Interviewer: The target is the DUF7678 domain-containing protein, with this sequence: MWSEGSIKIGSDNFRYWVKHYNEGSQYGIDKGRISKLTLKRHGETVCNYDRGWDIEPADKSTATALAILMKDYN

The starting minibinder is: MTEKDMYDLLEVNHGYQPEKKMKRILEYGGNDIKRVKRLAKKALKRLEKEGDEKSVKFAKEFLKFLEEEKKKRQ

The predicted pose of the binder on its target:
Amino acid sequence: MWSEGSIKIGSDNFRYWVKHYNEGSQYGIDKGRISKLTLKRHGETVCNYDRGWDIEPADKSTATALAILMKDYN
Amino acid sequence: MTEKDMYDLLEVNHGYQPEKKMKRILEYGGNDIKRVKRLAKKALKRLEKEGDEKSVKFAKEFLKFLEEEKKKRQ
């Protein structure tokens, strides 16, 4: 199941796309339910998970957005 | 690794990294090129019916990658 939306952290606006399941798996983030996740800021991919990490958060704002998505969907 | 797993592995997200993704999928299949190729062909047929064009294009490129890897081992 795909979910998408926006998250504002301070002055940063992120678009997100998350593929998630009803159960955790070995392929999910921290063996959770999220199998795919993308965060974009101003059109730039700043976080990407695709059954494995491609781009990990490099700043606090992006890490906060990821933590929110993990709380909501993982 | 099931056909459902392969479908999800071949599906692209908004930040996907093609070369990392191809390597990741083959590794998840235990580097068993014959089995991975068989599963990818089945998943491609389903992607052509139900998936998006970017995922179909990636799956076709992945099959080409597998054929090249097979030739390297001959």
């Amino acid at each position: 199941m795909w979910s998408e939306g926006s998250i504002k952290i301070g002055s940063d606006n992120f678009r997100y796309w998350v593929k998630h399941y009803n159960e955790g798996s070995q392929y999910g983030i921290d063996k959770g339910r999220i199998s795919k996740l993308t965060l974009k800021r101003h059109g730039e991919t700043v976080c990407n998970y695709d059954r494995g990490w491609d781009i990990e958060p490099a700043d606090k704002s992006t890490a906060t957005a990821l933590a929110i998505l993990m709380k909501d969907y993982n | 690794m099931t056909e459902k797993d392969m479908y999800d592995l071949l599906e692209v997200n908004h930040g996907y990294q093609p070369e990392k993704k191809m390597k990741r999928i083959l590794e998840y299949g235990g580097n068993d090129i014959k089995r991975v190729k068989r599963l990818a062909k089945k998943a491609l047929k389903r992607l052509e019916k139900e998936g998006d064009e970017k995922s179909v294009k990636f799956a076709k490129e992945f099959l080409k990658f597998l054929e090249e890897e097979k030739k390297k081992r001959q």

Designer: All structures and binding changes discussed here are computed predictions, not laboratory measurements.

Interviewer: What happens on changing the binder's glycine 15 to histidine?

Designer: That is predicted to be helpful. This loop glycine uses its backbone to hydrogen-bond with target Thr38 and Asn48. Histidine instead hydrogen-bonds to target Thr45 and rests against Thr45, Asn48 and Ile55. The added surface contact probably accounts for the gain, although the contacts of binder Asp8 and Asn13 also rearrange. This variant becomes the parent sequence.

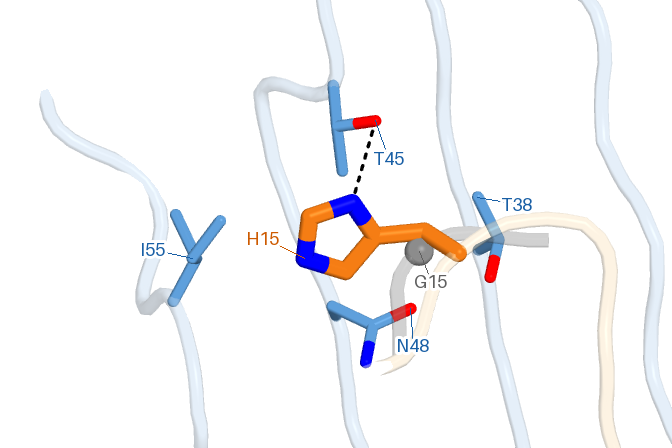
Glycine 15 to histidine, with the old side chain gray, the new one orange, and target Thr38, Thr45, Asn48 and Ile55 blue. In every panel, a dashed line is a polar contact in that particular model; the text counts only contacts that most of the models share.

Interviewer: What about glutamine 17 to alanine, in the same loop?

Designer: It is predicted to be very harmful. The binder's glutamine lies against target Asp54, and with alanine the complex cannot be modelled reliably. A lone methyl group may be too short to keep that contact, though this hardly explains so large a loss.

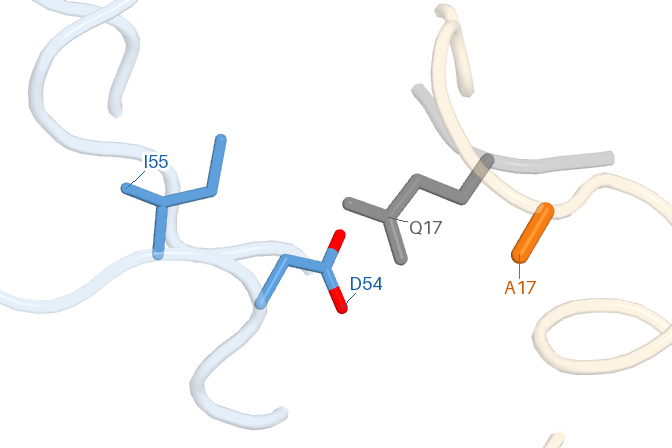
Glutamine 17 to alanine, overlaid on the parent's pose, with target Asp54 and Ile55.

Interviewer: And histidine 15 to threonine?

Designer: This substitution is predicted to be strongly harmful. Histidine spans target Thr45, Asn48 and Ile55, whereas the threonine variant has no trustworthy placement. Threonine can form hydrogen bonds, but its short, branched side chain probably fits poorly where the ring sits.

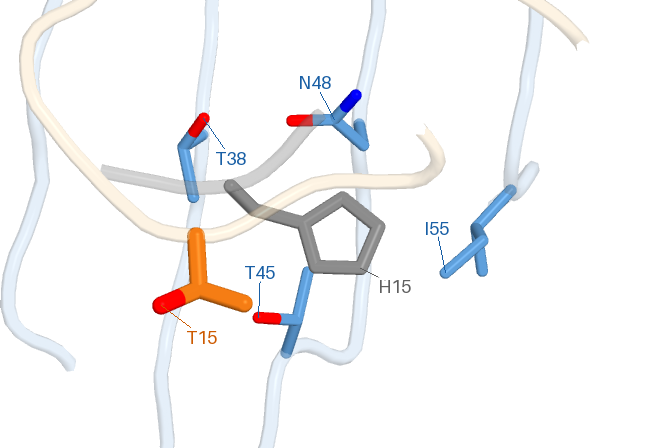
Histidine 15 to threonine, with target Thr38, Thr45, Asn48 and Ile55.

Interviewer: In the binder's second helix, how does tyrosine 28 to valine fare?

Designer: It is predicted to be harmful. The tyrosine leans on target Tyr27, while valine keeps no consistent contact with the target, presumably for lack of reach. Binder Asp8 and Glu11 also lose salt bridges to target Lys36, and binder Asn13 changes partners.

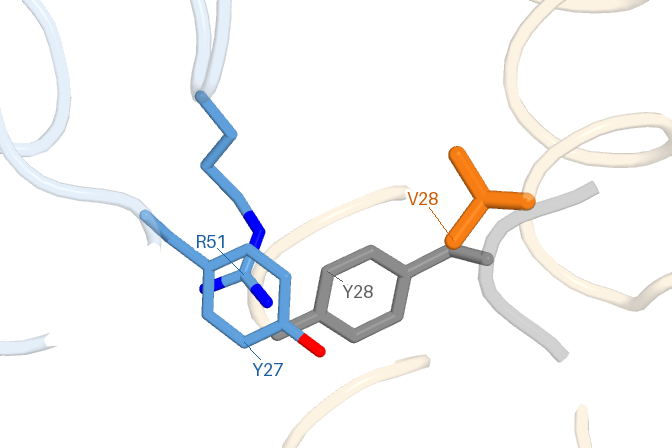
Tyrosine 28 to valine, with target Tyr27 and Arg51.

Interviewer: What does arginine 24 to tyrosine do, one helical turn earlier?

Designer: That variant is predicted to be very harmful. Arginine forms a salt bridge with target Asp54, hydrogen-bonds to the backbone of Asp50 and lies against Gly52. Tyrosine only grazes target Asp50, Arg51 and Gly52, and binder Asp8 loses contacts too. A rigid, neutral ring seems a poor replacement for a flexible, positive side chain on this acidic patch.

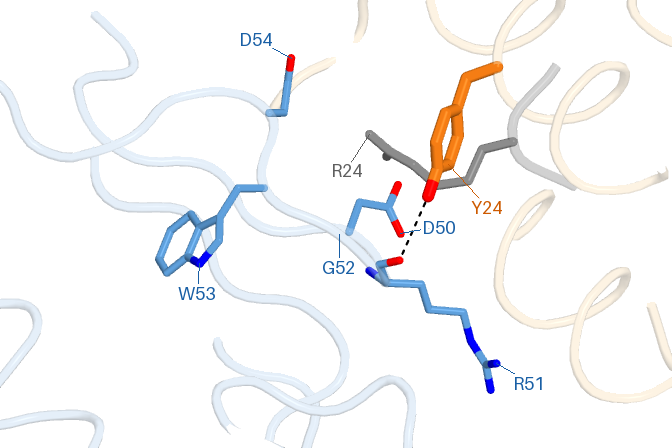
Arginine 24 to tyrosine, with target Asp50 through Asp54.

Interviewer: Back in the loop, what about asparagine 13 to glycine?

Designer: It is predicted to be highly harmful. The asparagine touches target Trp2 and hydrogen-bonds to Thr38 and the backbone of Trp17, all in the target's strands. With glycine, the binder's position is uncertain. Removing the side chain likely removes an anchor and may also loosen the loop.

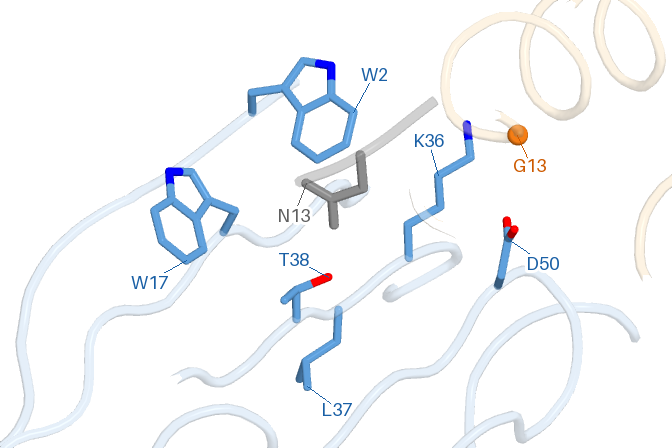
Asparagine 13 to glycine, overlaid on the parent's pose, with target residues including Trp2, Trp17 and Thr38.

Interviewer: And next door, histidine 14 to tryptophan?

Designer: This is predicted to be very harmful as well. Histidine sits against target Trp17 and hydrogen-bonds to it, while its backbone bonds to target Lys40. No dependable arrangement emerges with tryptophan, whose larger double ring may not fit the same space.

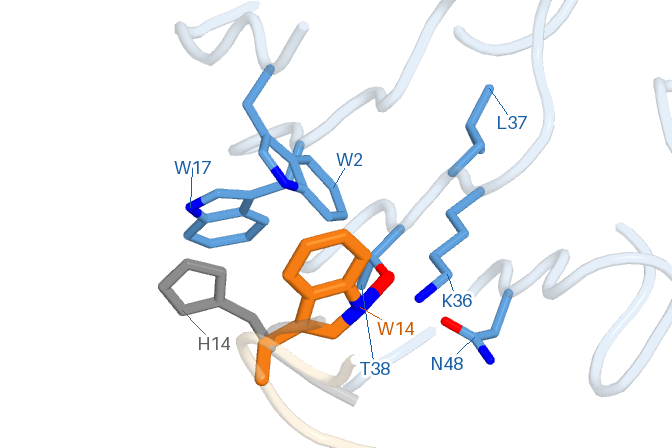
Histidine 14 to tryptophan, with target residues including Trp2, Trp17 and Thr38.

Interviewer: How does arginine 24 to glutamine compare with the parent sequence?

Designer: It is predicted to be strongly harmful, and the binder can no longer be placed with confidence. Glutamine can donate hydrogen bonds, but it is shorter than arginine and cannot form the salt bridge to target Asp54. Together with the tyrosine variant, this suggests that charge and reach both matter here.

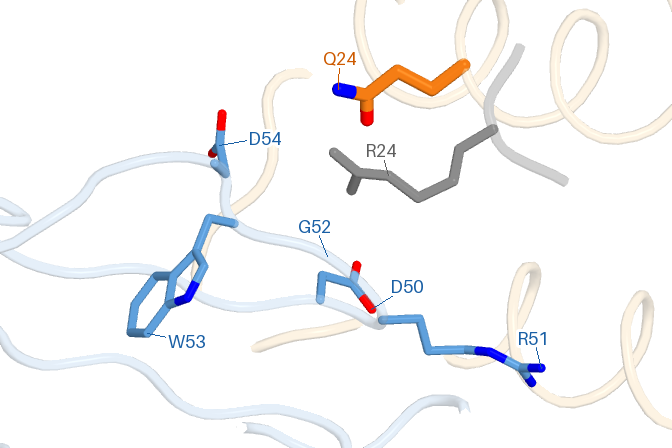
Arginine 24 to glutamine, with target Asp50 through Asp54.

Interviewer: In the first helix, what comes of aspartate 8 to phenylalanine?

Designer: That is predicted to be very harmful. Aspartate forms salt bridges with target Lys36 and Arg51 and hydrogen bonds with Tyr21 and Ser35. The phenylalanine variant yields no reliable complex, probably because a bulky hydrocarbon ring cannot satisfy those charged and polar partners.

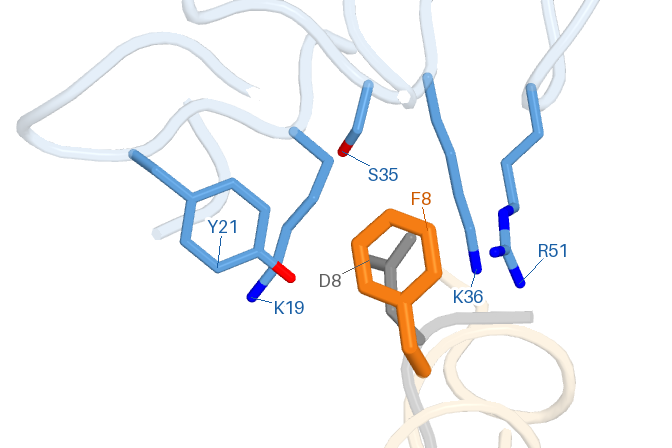
Aspartate 8 to phenylalanine, with target Lys19, Tyr21, Ser35, Lys36 and Arg51.

Interviewer: And aspartate 8 to proline?

Designer: Proline, too, is predicted to be very harmful, leaving the binding geometry unresolved. It removes the carboxylate that pairs with target Lys36 and Arg51. Since proline lacks a backbone amide hydrogen, it may also distort the helix.

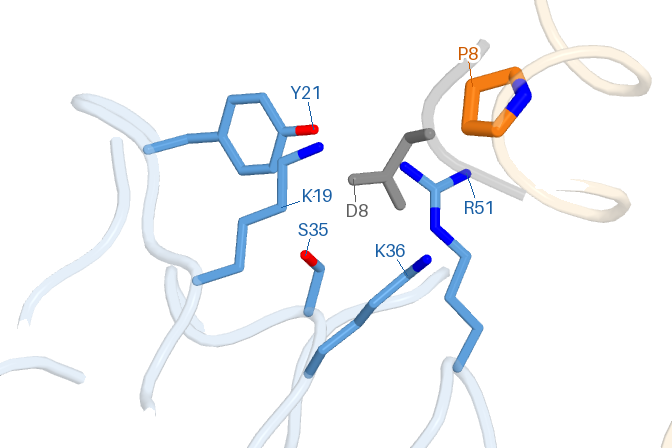
Aspartate 8 to proline, with target Lys19, Tyr21, Ser35, Lys36 and Arg51.

Interviewer: What is the outcome for histidine 15 to asparagine?

Designer: It is predicted to be highly harmful. Asparagine still touches and hydrogen-bonds to target Thr45, but gives up histidine's contacts with Asn48 and Ile55. Binder Asp8 and Asn13 also lose hydrogen bonds. The bond to target Thr45 apparently is not enough without the ring's broader coverage.

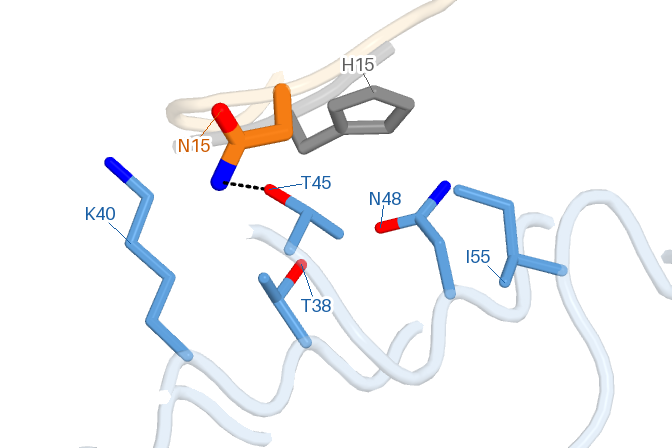
Histidine 15 to asparagine, with target Thr38, Lys40, Thr45, Asn48 and Ile55.

Interviewer: What about asparagine 13 to leucine?

Designer: The substitution is predicted to be very harmful, with no convincing bound arrangement. Leucine is close to asparagine in size, but its side chain cannot hydrogen-bond to target Thr38 or the Trp17 backbone. Taken with glycine, that points to a need for the polar amide.

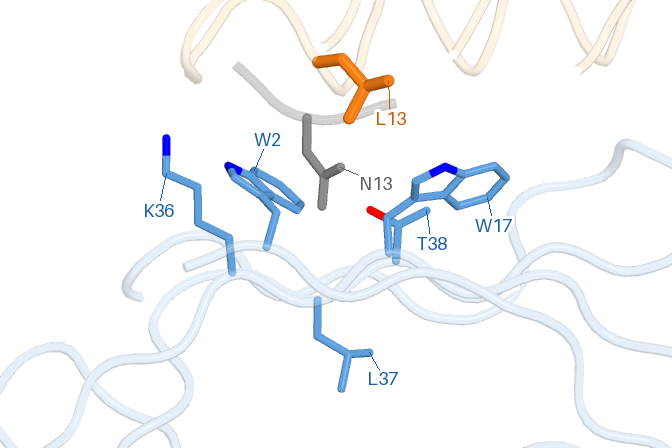
Asparagine 13 to leucine, with target Trp2, Trp17, Lys36, Leu37 and Thr38.

Interviewer: How does tyrosine 28 to glutamate turn out?

Designer: It is predicted to be strongly harmful. The ring that meets target Tyr27 is gone, and the binder's placement becomes doubtful. One might expect glutamate to pair with nearby target Arg51, so the contacts offer no clear explanation.

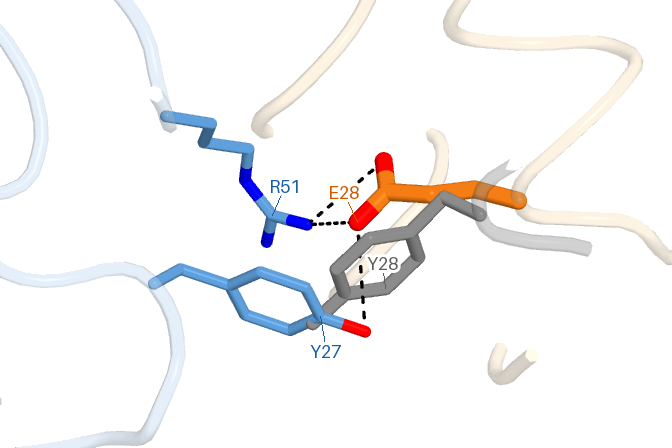
Tyrosine 28 to glutamate, with target Tyr27 and Arg51.

Interviewer: And tyrosine 28 to glutamine?

Designer: This one is predicted to be helpful. Glutamine keeps the contact with target Tyr27 and adds hydrogen bonds to both the backbone and side chain of target Arg51. Binder Arg24 now touches that arginine too, although binder Asp8 and Glu11 lose their salt bridges to target Lys36. The neutral amide can both donate and accept hydrogen bonds, which may explain the contrast with glutamate. This variant, carrying His15 and Gln28, becomes the parent sequence.

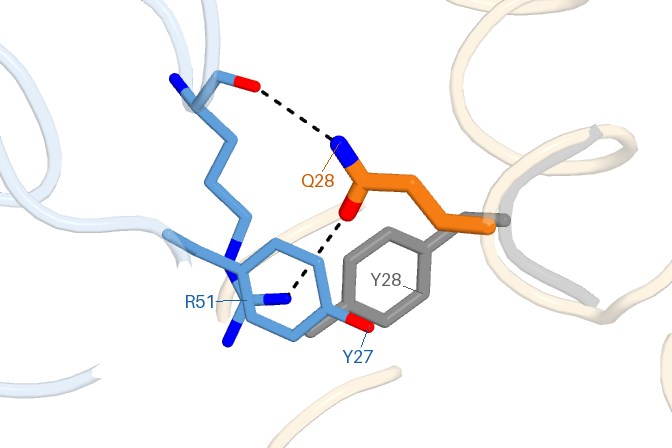
Tyrosine 28 to glutamine, with target Tyr27 and Arg51.

Interviewer: From that parent sequence, what does aspartate 8 to tryptophan do?

Designer: It is predicted to be very harmful. In this parent, aspartate still hydrogen-bonds to target Tyr21 and Ser35 and pairs with Arg51. With tryptophan, no credible docking appears. As with phenylalanine and proline, losing the small, charged group is the likely cause.

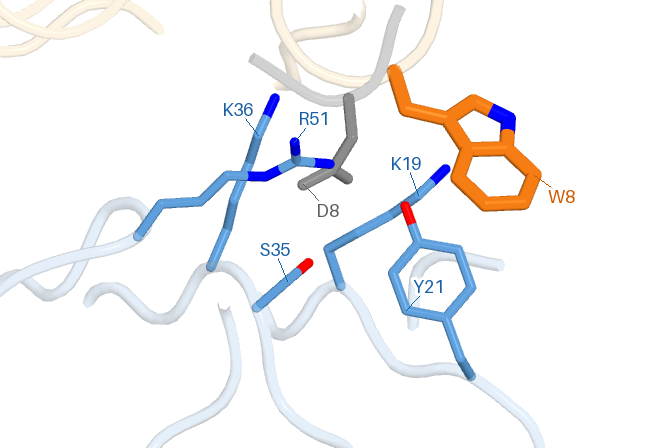
Aspartate 8 to tryptophan, with target Lys19, Tyr21, Ser35, Lys36 and Arg51.

Interviewer: What about glutamate 11 to arginine, in the loop?

Designer: That charge reversal is predicted to be highly harmful. Glutamate forms a salt bridge with target Lys19, touches and hydrogen-bonds to Trp2, and bonds through its own backbone to target Lys36. In the variant the binder shifts, and arginine meets target Ile68 and the backbone of target Lys8 instead. Binder Asp8 loses contacts as well. Repulsion from target Lys19 plausibly drives the move.

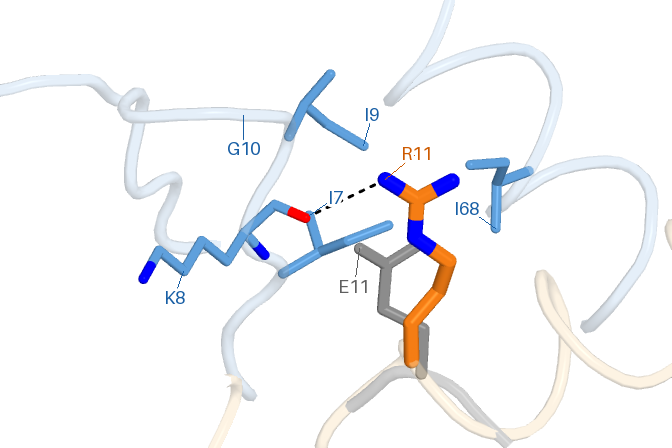
Glutamate 11 to arginine, with the old binder overlaid on the new pose beside target Ile7 through Gly10 and Ile68.

Interviewer: And lysine 20 to arginine, in the second helix?

Designer: It is predicted to be very harmful, despite keeping the charge. Arginine retains lysine's salt bridge to target Asp54 and hydrogen bond to the Trp53 backbone, and adds further contact with Asp54. Elsewhere the binder's loop gains some contacts, but its Asn13 loses those with target Trp2 and Trp17, and its Gln28 loses the bond to the side chain of target Arg51. Those losses may matter, but do not clearly explain the size of the effect.

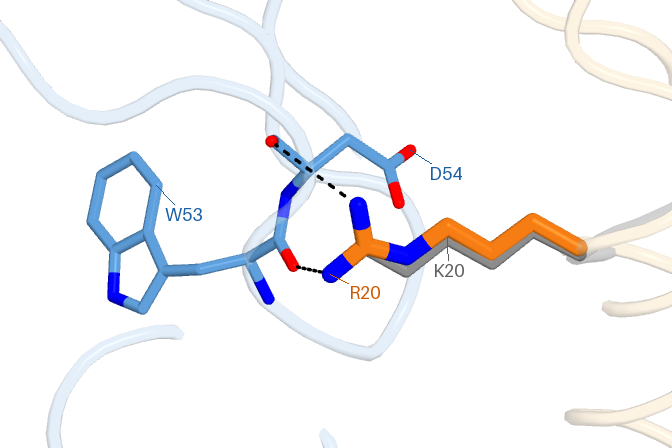
Lysine 20 to arginine, with target Trp53 and Asp54.

Interviewer: How does histidine 15 to glutamate fare?

Designer: Glutamate is predicted to be strongly harmful. It makes no lasting contact where histidine engages target Thr45, Asn48 and Ile55, and the neighbouring binder residues Asn13 and His14 lose hydrogen bonds. A flexible, charged side chain may prefer water to this partly nonpolar surface.

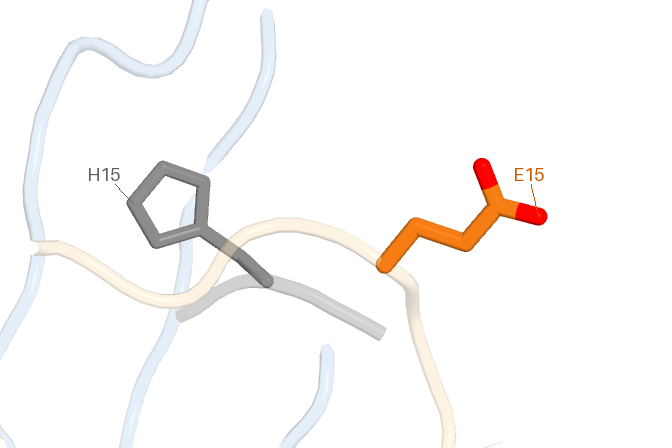
Histidine 15 to glutamate, with the old binder overlaid on the new pose and no target residue near enough to draw.

Interviewer: What about glutamine 28 to lysine?

Designer: It is predicted to be very harmful. Glutamine touches target Tyr27 and hydrogen-bonds to Arg51, whereas the lysine variant has no well-defined position. Lysine's charged tip cannot accept a hydrogen bond and may be repelled by that arginine.

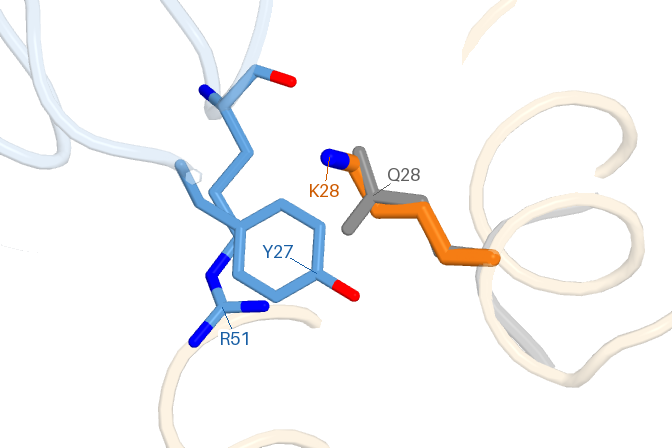
Glutamine 28 to lysine, overlaid on the parent's pose, with target Tyr27 and Arg51.

Interviewer: Which design comes out best overall?

Designer: The one combining glycine 15 to histidine with tyrosine 28 to glutamine. It is predicted to be far better than the starting design, and its interface is modelled with confidence.

Its sequence is: MTEKDMYDLLEVNHHYQPEKKMKRILEQGGNDIKRVKRLAKKALKRLEKEGDEKSVKFAKEFLKFLEEEKKKRQ

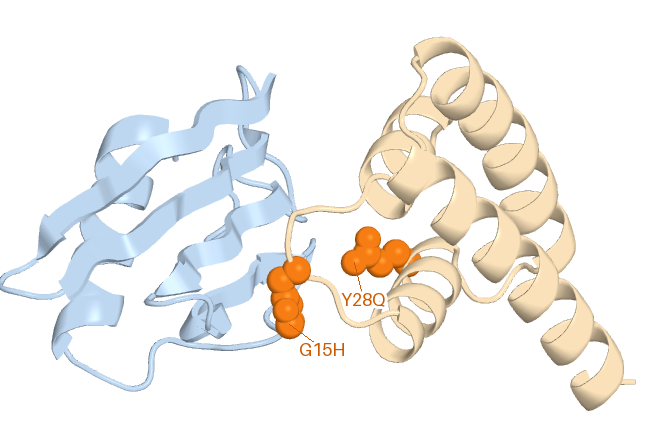
The whole final complex, with the target pale blue, the binder pale orange, and the substituted His15 and Gln28 side chains as orange spheres.

Interviewer: So what does this target want from a binder?

Designer: The predictions favor a largely polar interface with closely matched side chains. In the binder's first helix, that means a small, acidic Asp8 facing target Tyr21, Ser35 and Arg51.

In the loop, they favor an acidic Glu11 for target Lys19 and Trp2, and the amide of Asn13 for target Thr38 and the Trp17 backbone. The compact ring of His14 suits target Trp17, that of His15 covers target Thr45, Asn48 and Ile55, and Gln17 reaches target Asp54.

In the second helix, they favor positive Lys20 and Arg24 beside target Asp54, and a neutral Gln28 that meets target Tyr27 while hydrogen-bonding to target Arg51.

The predictions argue against removing or reversing the charges at binder positions 8, 11 and 24, dropping the amide at 13, enlarging 14, replacing the ring at 15, shortening 17, or putting a short or charged side chain at 28. Even lysine to arginine at 20 is disfavored, so a gain in local contacts needs to be weighed against the whole modelled interface.